# Antibody variants against human Protocadherin Fat 4

The target is a cadherin domain of human Protocadherin Fat 4: GSSHYQAGVPEDAVVGSSVLQVAAADADEGTNADIRYRLQDEGTPFQMDPETGLITVREPLDFEARRQYSLTVQAMDRGVPSLTGRAEALIQLLDVNDNDPVV

The starting antibody Fv, numbered sequentially along each chain: VH: QVQLVQSGAEVKKPGASVKVSCKAFGYTFTKSWIHWVRQAPGQGLEWVGWILPILGITNYAQKFQGRVTMTRDTSISTAYMELSRLRSDDTAVYYCARAHQQEPPLDIWGQGTMVTVSS VL: DIQMTQSPSSVSASVGDRVTIACRASESIRDNLNWYQQRPGKAPQLLIYAADHLESGVPSRFSGSGSGTDFTLTINSLQPEDFATYYCQQNFLYPWTFGGGTKLEIK

Predicted complex (target, then binder):
């Protein structure tokens, strides 16, 4: 099966900022420690930690250039190459207040 | 039990504003999204936008940008949607609905608030 | 914006019948497709999410299928409480959009 996530991230989020944790909330399933995560999407300003499933900002965000991203995450059991799970993440960039830029 | 309870029906004139409330019961209000969806009489459903109560951040459909404001009061577990410069084609039932960060379809809906805009 | 087209717009059926409702997206939405039931005078209620996942508490006579652009809701052995309007909805990209609805009426 597949899971679906939504998240908002301010356009002024610095590189390295956390965006979304895939599957971390279900650590009790016992199989998550053996899972390797990967973003299928190329050319996006996001990256994914293959061990933890954490999506972070990889490069500066620009709300005016693109306002949302629908990403596909693959979750693969490292012991069985043909076993894969999939998650979808809808990430909305948020326009920051014009008066209060965040560093 | 988990539920969303909305304020009562409103009748407004063109050019006025309306503010609809949506009070949450039976779950942690701050950790879920509240979406607003409207339905004109005899018509389908139209997404208006969402608010995330813990942060107060919002996302509006472009057609409502500049006319809609979504807010919340976390102390009473209540979300609000205000729509300004009302037109006759804003006549609709307005629903609030809950979504989670994971598996975010609209799983719990309020009963709806009828807003009628007539001269 | 992603346009969602439902067919048929209405269907007449009898208790015990099997009914199939179609939903088509104007572009691929993968499996980001939800189904809602709306009884007359009531708010919509979630039936199916992620194209084929049955929401908790929804009877097993409801099922969903499809991916990409073409999706189907199937209701096996209709019950009196199933006479309602059904909406599909994509949550692939904002703005979230709904199909025009399919009204299921008693024959």
């Amino acid at each position: 099966g597949s899971s679906h996530y939504q998240a908002g991230v301010p356009e002024d989020a610095v590189v390295g900022s956390s965006v979304l944790q895939v599957a971390a909330a279900d650590a009790d399933e016992g199989t998550n420690a053996d899972i390797r995560y990967r973003l299928q999407d190329e050319g996006t300003p996001f990256q994914m930690d293959p061990e933890t499933g954490l999506i972070t900002v990889r490069e500066p965000l620009d709300f005016e250039a693109r306002r949302q991203y629908s990403l596909t995450v693959q979750a693969m059991d490292r012991g069985v190459p043909s076993l894969t799970g999939r998650a979808e993440a809808l990430i909305q960039l948020l326009d920051v207040n014009d008066n209060d830029p965040v560093v | 039990q988990v539920q969303l309870v909305q304020s009562g029906a409103e009748v407004k004139k063109p050019g006025a504003s309306v503010k609809v409330s949506c009070k949450a019961f039976g779950y942690t209000f701050t950790k879920s999204w509240i979406h607003w969806v409207r339905q004109a009489p005899g018509q389908g459903l139209e997404w208006v936008g969402w608010i995330l109560p813990i942060l107060g951040i919002t996302n509006y459909a472009q057609k409502f940008q500049g006319r809609v404001t979504m807010t919340r009061d976390t102390s009473i577990s209540t979300a609000y949607m205000e729509l300004s410069r009302l037109r006759s084609d804003d006549t609709a039932v307005y629903y609030c609905a809950r979504a989670h960060q994971q598996e975010p379809p609209l799983d719990i809906w309020g009963q709806g608030t009828m807003v009628t805009v007539s001269s | 914006d992603i346009q969602m087209t439902q067919s048929p717009s209405s269907v007449s059926a009898s208790v015990g019948d099997r009914v199939t409702i179609a939903c088509r997206a104007s572009e691929s939405i993968r499996d980001n497709l939800n189904w809602y039931q709306q009884r007359p005078g009531k708010a919509p209620q979630l039936l199916i999410y992620a194209a084929d996942h049955l929401e908790s508490g929804v009877p097993s006579r409801f099922s969903g299928s499809g991916s990409g652009t073409d999706f189907t809701l199937t209701i096996n052995s209709l019950q009196p409480e199933d006479f309602a309007t059904y909406y599909c909805q994509q949550n692939f990209l904002y703005p979230w959009t709904f199909g025009g609805g399919t009204k299921l009426e008693i024959k």

All structures and binding effects here are computed, and only experiments could confirm them.

## The surface facing target His4, Gln6 and Gln92

What does heavy Trp33→His / light Asn32→Ser do to the starting design?

Result: The variant is expected to be a far weaker binder. Heavy Trp33 rests against target Gln6 and Ala7, and light Asn32 hydrogen-bonds to target His4. The smaller replacements may not reach these partners, though no reliable bound structure emerges to check.

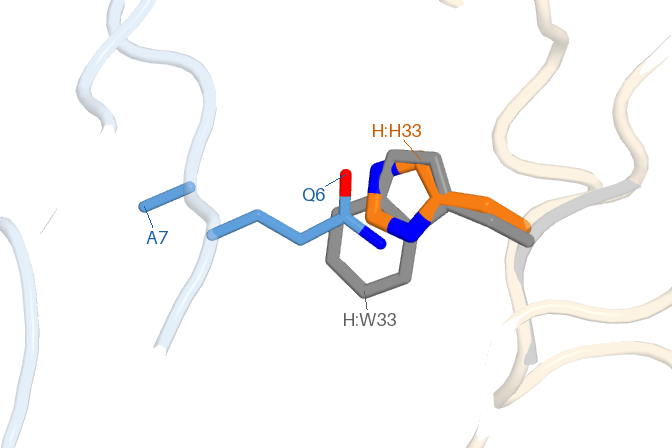
Heavy Trp33→His overlaid on the earlier pose, with the old side chain gray, the new one orange, and target Gln6 and Ala7 blue. These views use one predicted model apiece and draw its polar contacts as dashes; a bond that most other predictions lack is treated as absent in the text.

How does heavy Trp50→Leu fare?

Result: It is predicted to be harmful. The tryptophan lies against target Gln92, which may need a broad ring for support. Where the leucine would sit is uncertain.

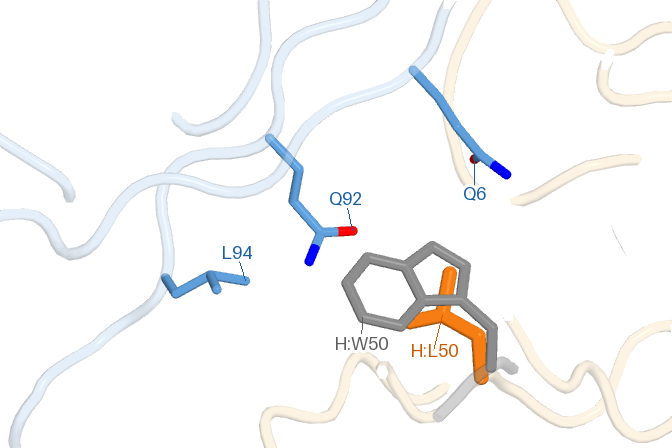
Heavy Trp50→Leu near target Gln6, Gln92 and Leu94.

What about heavy Pro104→Asn / light Asp31→Gly?

Result: Much weaker binding is expected. Heavy Pro104 fits against target His4 and Gln6, while light Asp31 hydrogen-bonds to target Ser2 and His4 and forms a salt bridge with Arg86. The new complex is unresolved, but both substitutions could loosen their loops.

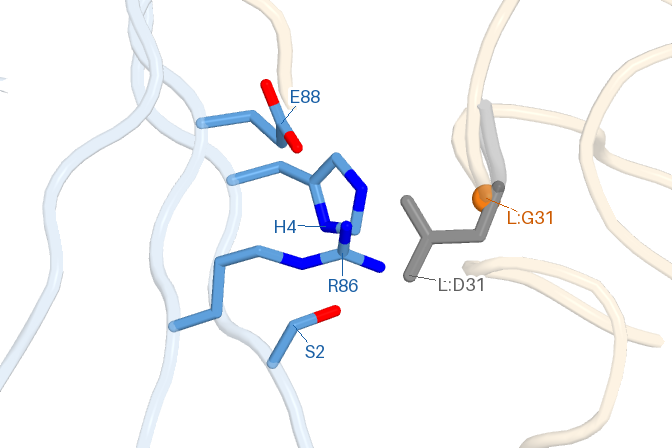
Light Asp31→Gly on the earlier pose, with target Ser2, His4, Arg86 and Glu88.

What follows from heavy Gln101→Asn / light Asn32→Tyr?

Result: The pair is predicted to be very harmful. Heavy Gln101 pairs backbones with target Gln6 and touches Leu20, and light Asn32 bonds to target His4. Shortening one and enlarging the other may spoil the fit, although the variant cannot be placed reliably.

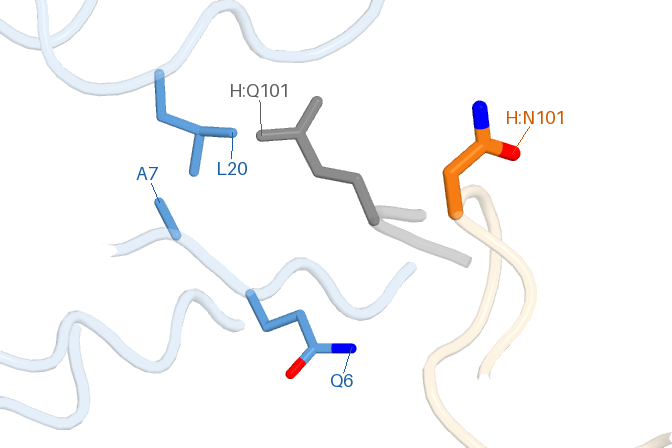
Heavy Gln101→Asn on the earlier pose, with target Gln6, Ala7 and Leu20.

How does light Asn32→Glu / light Tyr94→Phe compare?

Result: A far weaker binder is expected, so the start remains the working design. Light Tyr94 hydrogen-bonds to target Gln6 and leans on Leu90 and Gln92. Phenylalanine lacks its hydroxyl, and glutamate adds length and charge where light Asn32 meets target His4. Either could matter, and the new contacts are unknown.

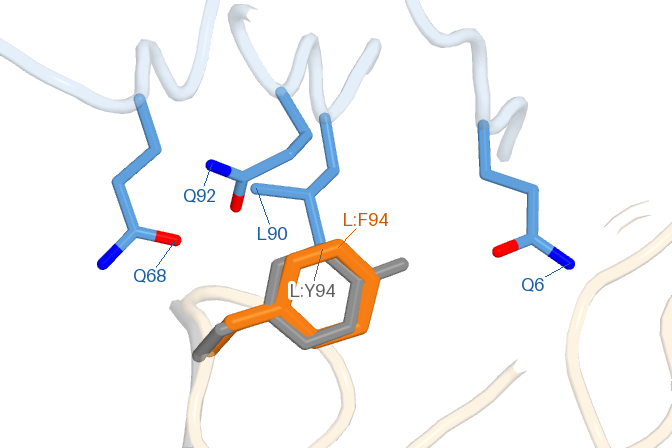
Light Tyr94→Phe on the earlier pose, with target Gln6, Gln68, Leu90 and Gln92.

## The light loops and the first two heavy loops

What is the effect of light His53→Asp / light Phe92→Arg?

Result: This variant is expected to be a stronger binder and becomes the working design. Light His53 only grazes target Gly1 and Ser2, whereas aspartate hydrogen-bonds to the Gly1 backbone. Light Arg92 replaces the phenylalanine's packing against target Ser70 with backbone and side-chain hydrogen bonds. Light Asn32 also gains a bond to target Glu88, and light Ala50 meets target Gly1. Polar partners seem to suit this patch, though neither substitution can be credited alone.

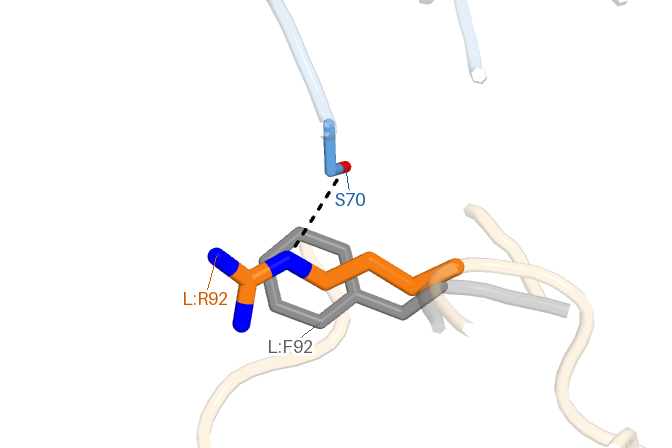
Light Phe92→Arg beside target Ser70.

What happens with light Asp31→Pro / light Leu93→Phe?

Result: Predicted binding falls sharply. Light Asp31 bonds to target Ser2 and His4, and light Leu93 sits against target Gln68 and Ser70. Proline cannot supply those bonds and phenylalanine may crowd its site, but there is no dependable structure to confirm either idea.

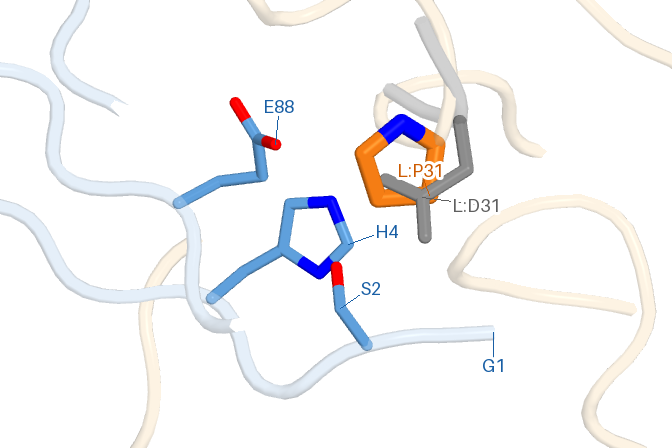
Light Asp31→Pro on the earlier pose, with target Ser2, His4 and Glu88.

What does heavy Ile57→Asn do?

Result: The substitution is predicted to be helpful and is carried forward. Isoleucine touches target Leu94 and Asn99. Asparagine keeps the Leu94 contact and hydrogen-bonds to the backbone of target Asp95. That bond plausibly outweighs the contacts lost at heavy Asn59, Gln101 and Glu103.

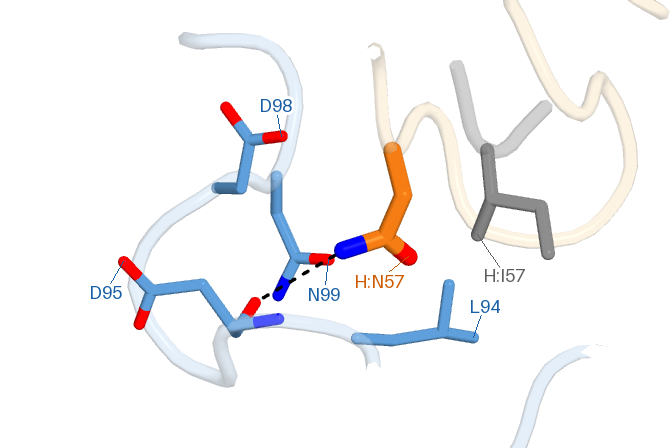
Heavy Ile57→Asn among target Leu94, Asp95, Asp98 and Asn99.

How does heavy Trp33→Leu / heavy Leu52→Val perform?

Result: It is expected to be a much weaker binder. Heavy Trp33 covers target Gln6 and Ala7, while heavy Leu52 just brushes target Leu94. The variant's placement is uncertain, but smaller hydrophobic side chains may leave this surface poorly filled.

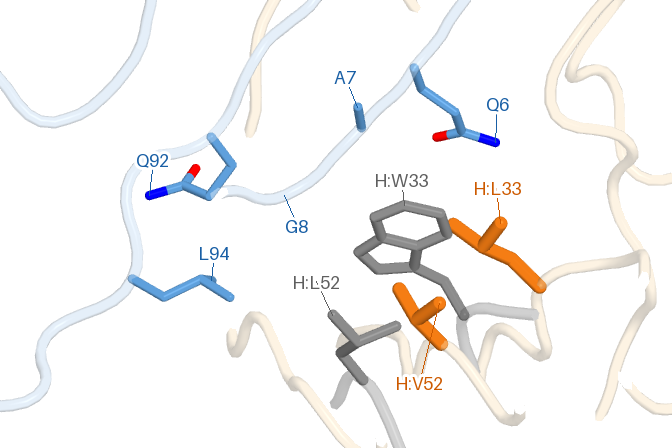
Heavy Trp33→Leu / heavy Leu52→Val near target Gln6, Ala7 and Leu94.

And light Arg30→Ser / light Asn32→Lys?

Result: Together they are predicted to be very harmful. Light Arg30 forms a salt bridge with target Glu88 and bonds to Ser70 and Thr72, and light Asn32 links target His4 and Glu88. No convincing complex emerges, suggesting that a positive charge moved along the loop cannot replace this network.

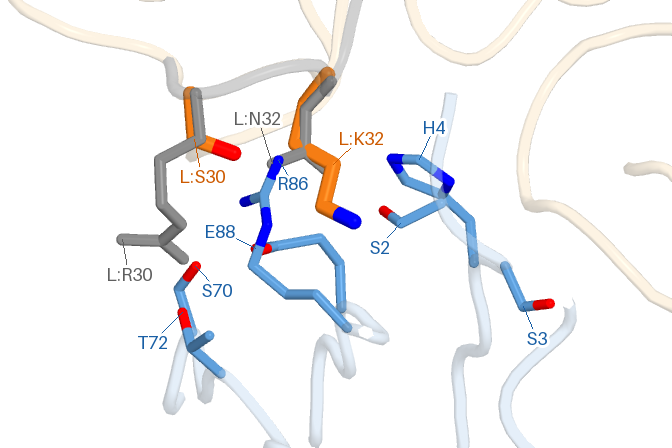
Light Arg30→Ser / light Asn32→Lys on the earlier pose, with target His4, Ser70, Thr72 and Glu88.

What comes of heavy Asn57→Leu?

Result: Weaker binding is expected. Leucine still touches target Leu94 but loses the bond to the Asp95 backbone. Heavy Gln101 and Glu103 regain contacts without making up the difference, which supports the value of the asparagine's amide.

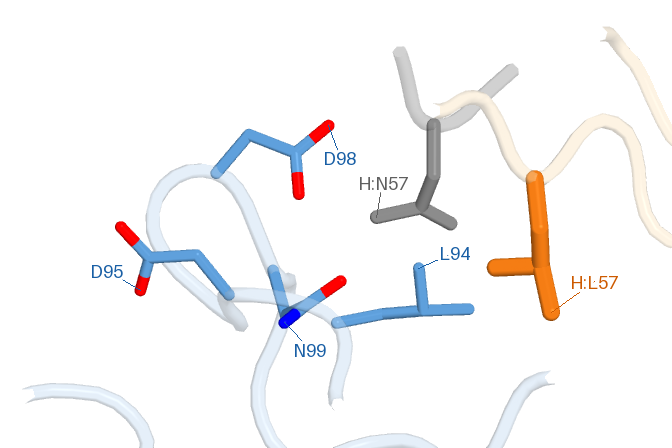
Heavy Asn57→Leu beside target Leu94 and Asp95.

## Around the third heavy loop and the target's first strand

How does heavy Gln102→Tyr / light Asp31→Tyr fare?

Result: The combination is predicted to be harmful. Heavy Tyr102 lies against target Tyr5, as the glutamine does. Light Tyr31 gives up the bonds to target Ser2 and His4 without finding a steady partner, and light Ala50 and Asp52 let go of target Gly1. The lost contacts are on the light chain, though the substitutions are not tested separately.

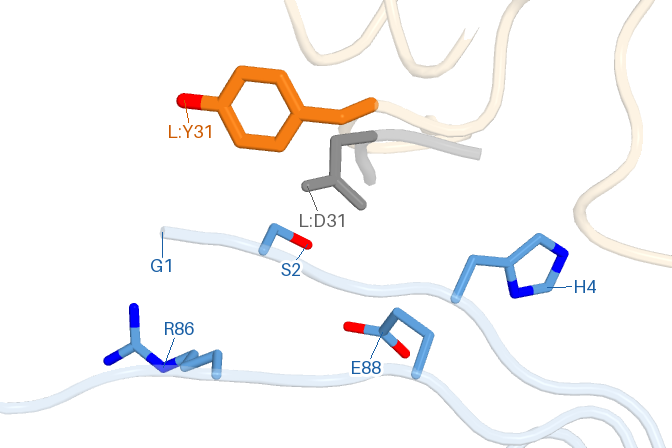
Light Asp31→Tyr near target Gly1, Ser2 and His4.

What about heavy Lys31→Asp / heavy Glu103→Phe?

Result: A stronger binder is expected, and both substitutions join the working design. Heavy position 31 has no lasting target contact before or after. Heavy Glu103 hydrogen-bonds to the backbone of target His4, which phenylalanine only skims. Light Trp96 gains contact with target Leu90, while heavy His100 loses its bond to target Gln6. These contacts do not explain the gain.

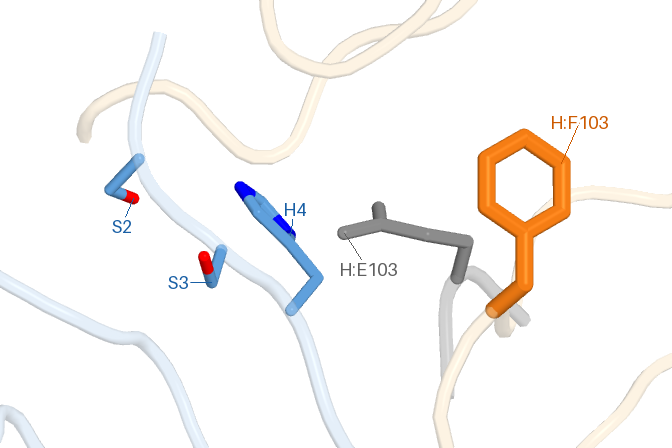
Heavy Glu103→Phe beside target Ser2, Ser3 and His4.

What does heavy Trp33→Asn / heavy Gln102→Gly do?

Result: It is predicted to be highly harmful. The substitutions remove the ring that meets target Gln6 and Ala7 and the side chain that meets target Tyr5. Lost packing along this strand is a likely cause, although the new arrangement is unclear.

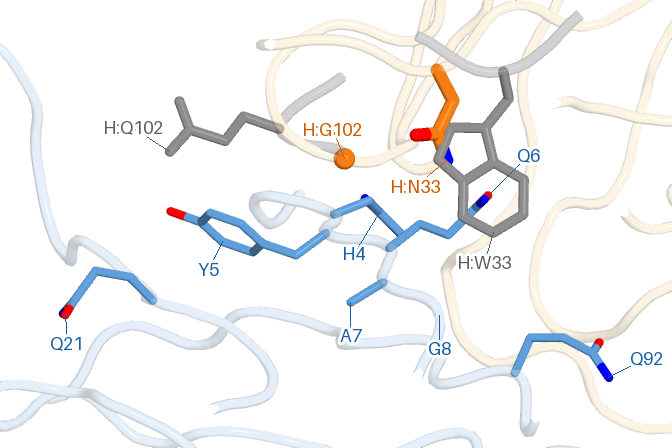
Heavy Trp33→Asn / heavy Gln102→Gly near target Tyr5, Gln6 and Ala7.

How does heavy Trp33→Asn / light Asn32→Tyr compare?

Result: This variant is expected to bind far more weakly. The ring against target Gln6 and Ala7 is again gone, and tyrosine may be too large for the asparagine's place between target His4 and Glu88. No trustworthy structure distinguishes these explanations.

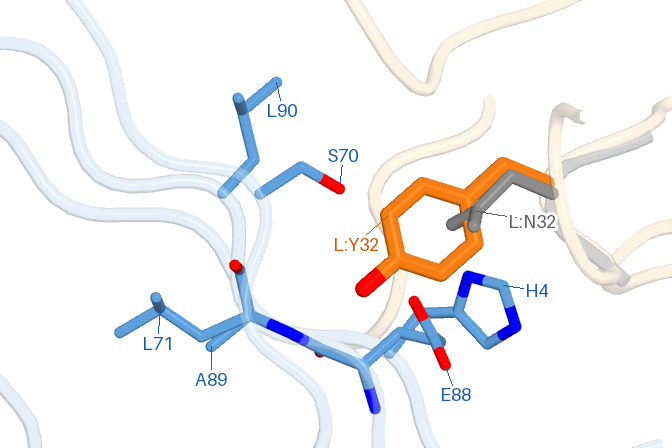
Light Asn32→Tyr on the earlier pose, with target His4, Ser70 and Glu88.

What happens with heavy Gln101→His / light Asp31→Tyr?

Result: The prediction is a weaker binder. Heavy His101 keeps the backbone pairing with target Gln6 but loses Leu20. Light Tyr31 trades hydrogen bonds to target Ser2 and His4 for packing against Arg86, and light Asn32 and Ala50 stop packing against target His4. New contacts with target Ser70 and Gln92 apparently do not compensate.

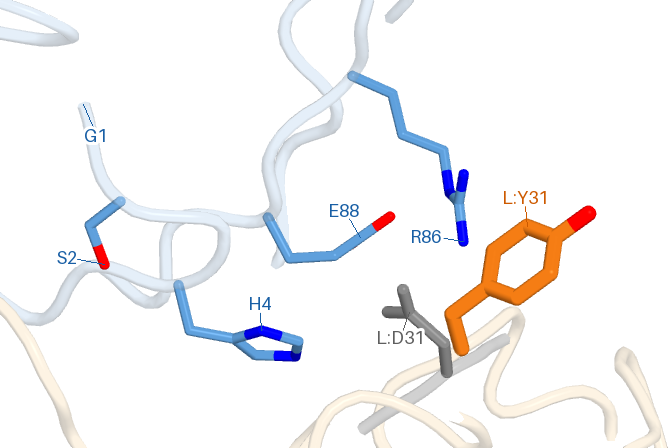
Light Asp31→Tyr near target Ser2, His4 and Arg86.

What is the effect of heavy Pro104→Arg?

Result: It is predicted to be very harmful. Proline nestles against target His4, Tyr5 and Gln6, while the arginine variant has no clear bound position. A compact ring that stiffens the loop probably fits where a long, charged side chain does not.

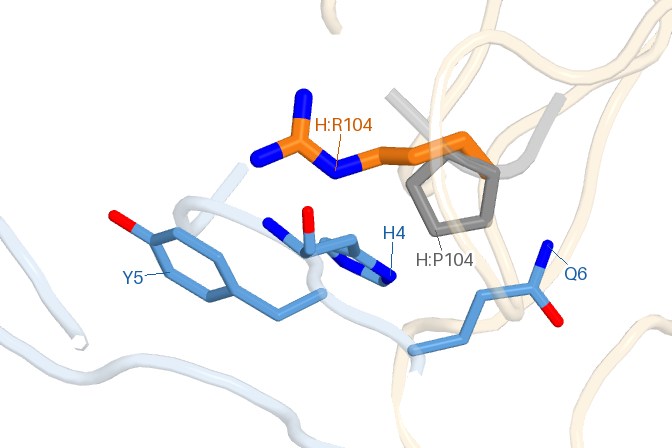
Heavy Pro104→Arg on the earlier pose, with target His4, Tyr5 and Gln6.

## The whole interface

The best design carries heavy Lys31→Asp / Ile57→Asn / Glu103→Phe and light His53→Asp / Phe92→Arg. It is expected to be a far stronger binder than the start.

Its sequence: VH: QVQLVQSGAEVKKPGASVKVSCKAFGYTFTDSWIHWVRQAPGQGLEWVGWILPILGNTNYAQKFQGRVTMTRDTSISTAYMELSRLRSDDTAVYYCARAHQQFPPLDIWGQGTMVTVSS VL: DIQMTQSPSSVSASVGDRVTIACRASESIRDNLNWYQQRPGKAPQLLIYAADDLESGVPSRFSGSGSGTDFTLTINSLQPEDFATYYCQQNRLYPWTFGGGTKLEIK

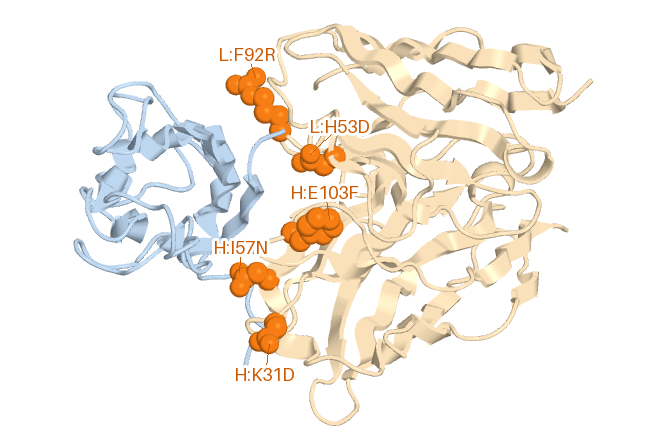
The final complex, with the target pale blue, the binder pale orange and the side chains that differ from the start as orange spheres.

On the heavy chain, the predictions favor close packing along target His4 to Ala7 and at Gln92. Single substitutions give the clearest support, pointing to compact Pro104, aromatic Trp50, and Asn57 with its amide reaching the backbone of target Asp95.

Paired substitutions suggest, less firmly, keeping the large ring of heavy Trp33, the reach of heavy Gln101 and the hydroxyl-bearing ring of light Tyr94. The same holds for light Arg30, Asp31 and Asn32, whose polar network engages target Ser2, His4 and Glu88. Light Asp53 and Arg92 are favored together as hydrogen-bond partners for target Gly1 and Ser70. Heavy Asp31 and Phe103 are also favored as a pair, for no evident structural reason.

The predictions argue against shrinking heavy Trp33 or Trp50, placing an aliphatic side chain at heavy position 57 or arginine at heavy position 104, and disturbing the short polar side chains at light positions 31 and 32.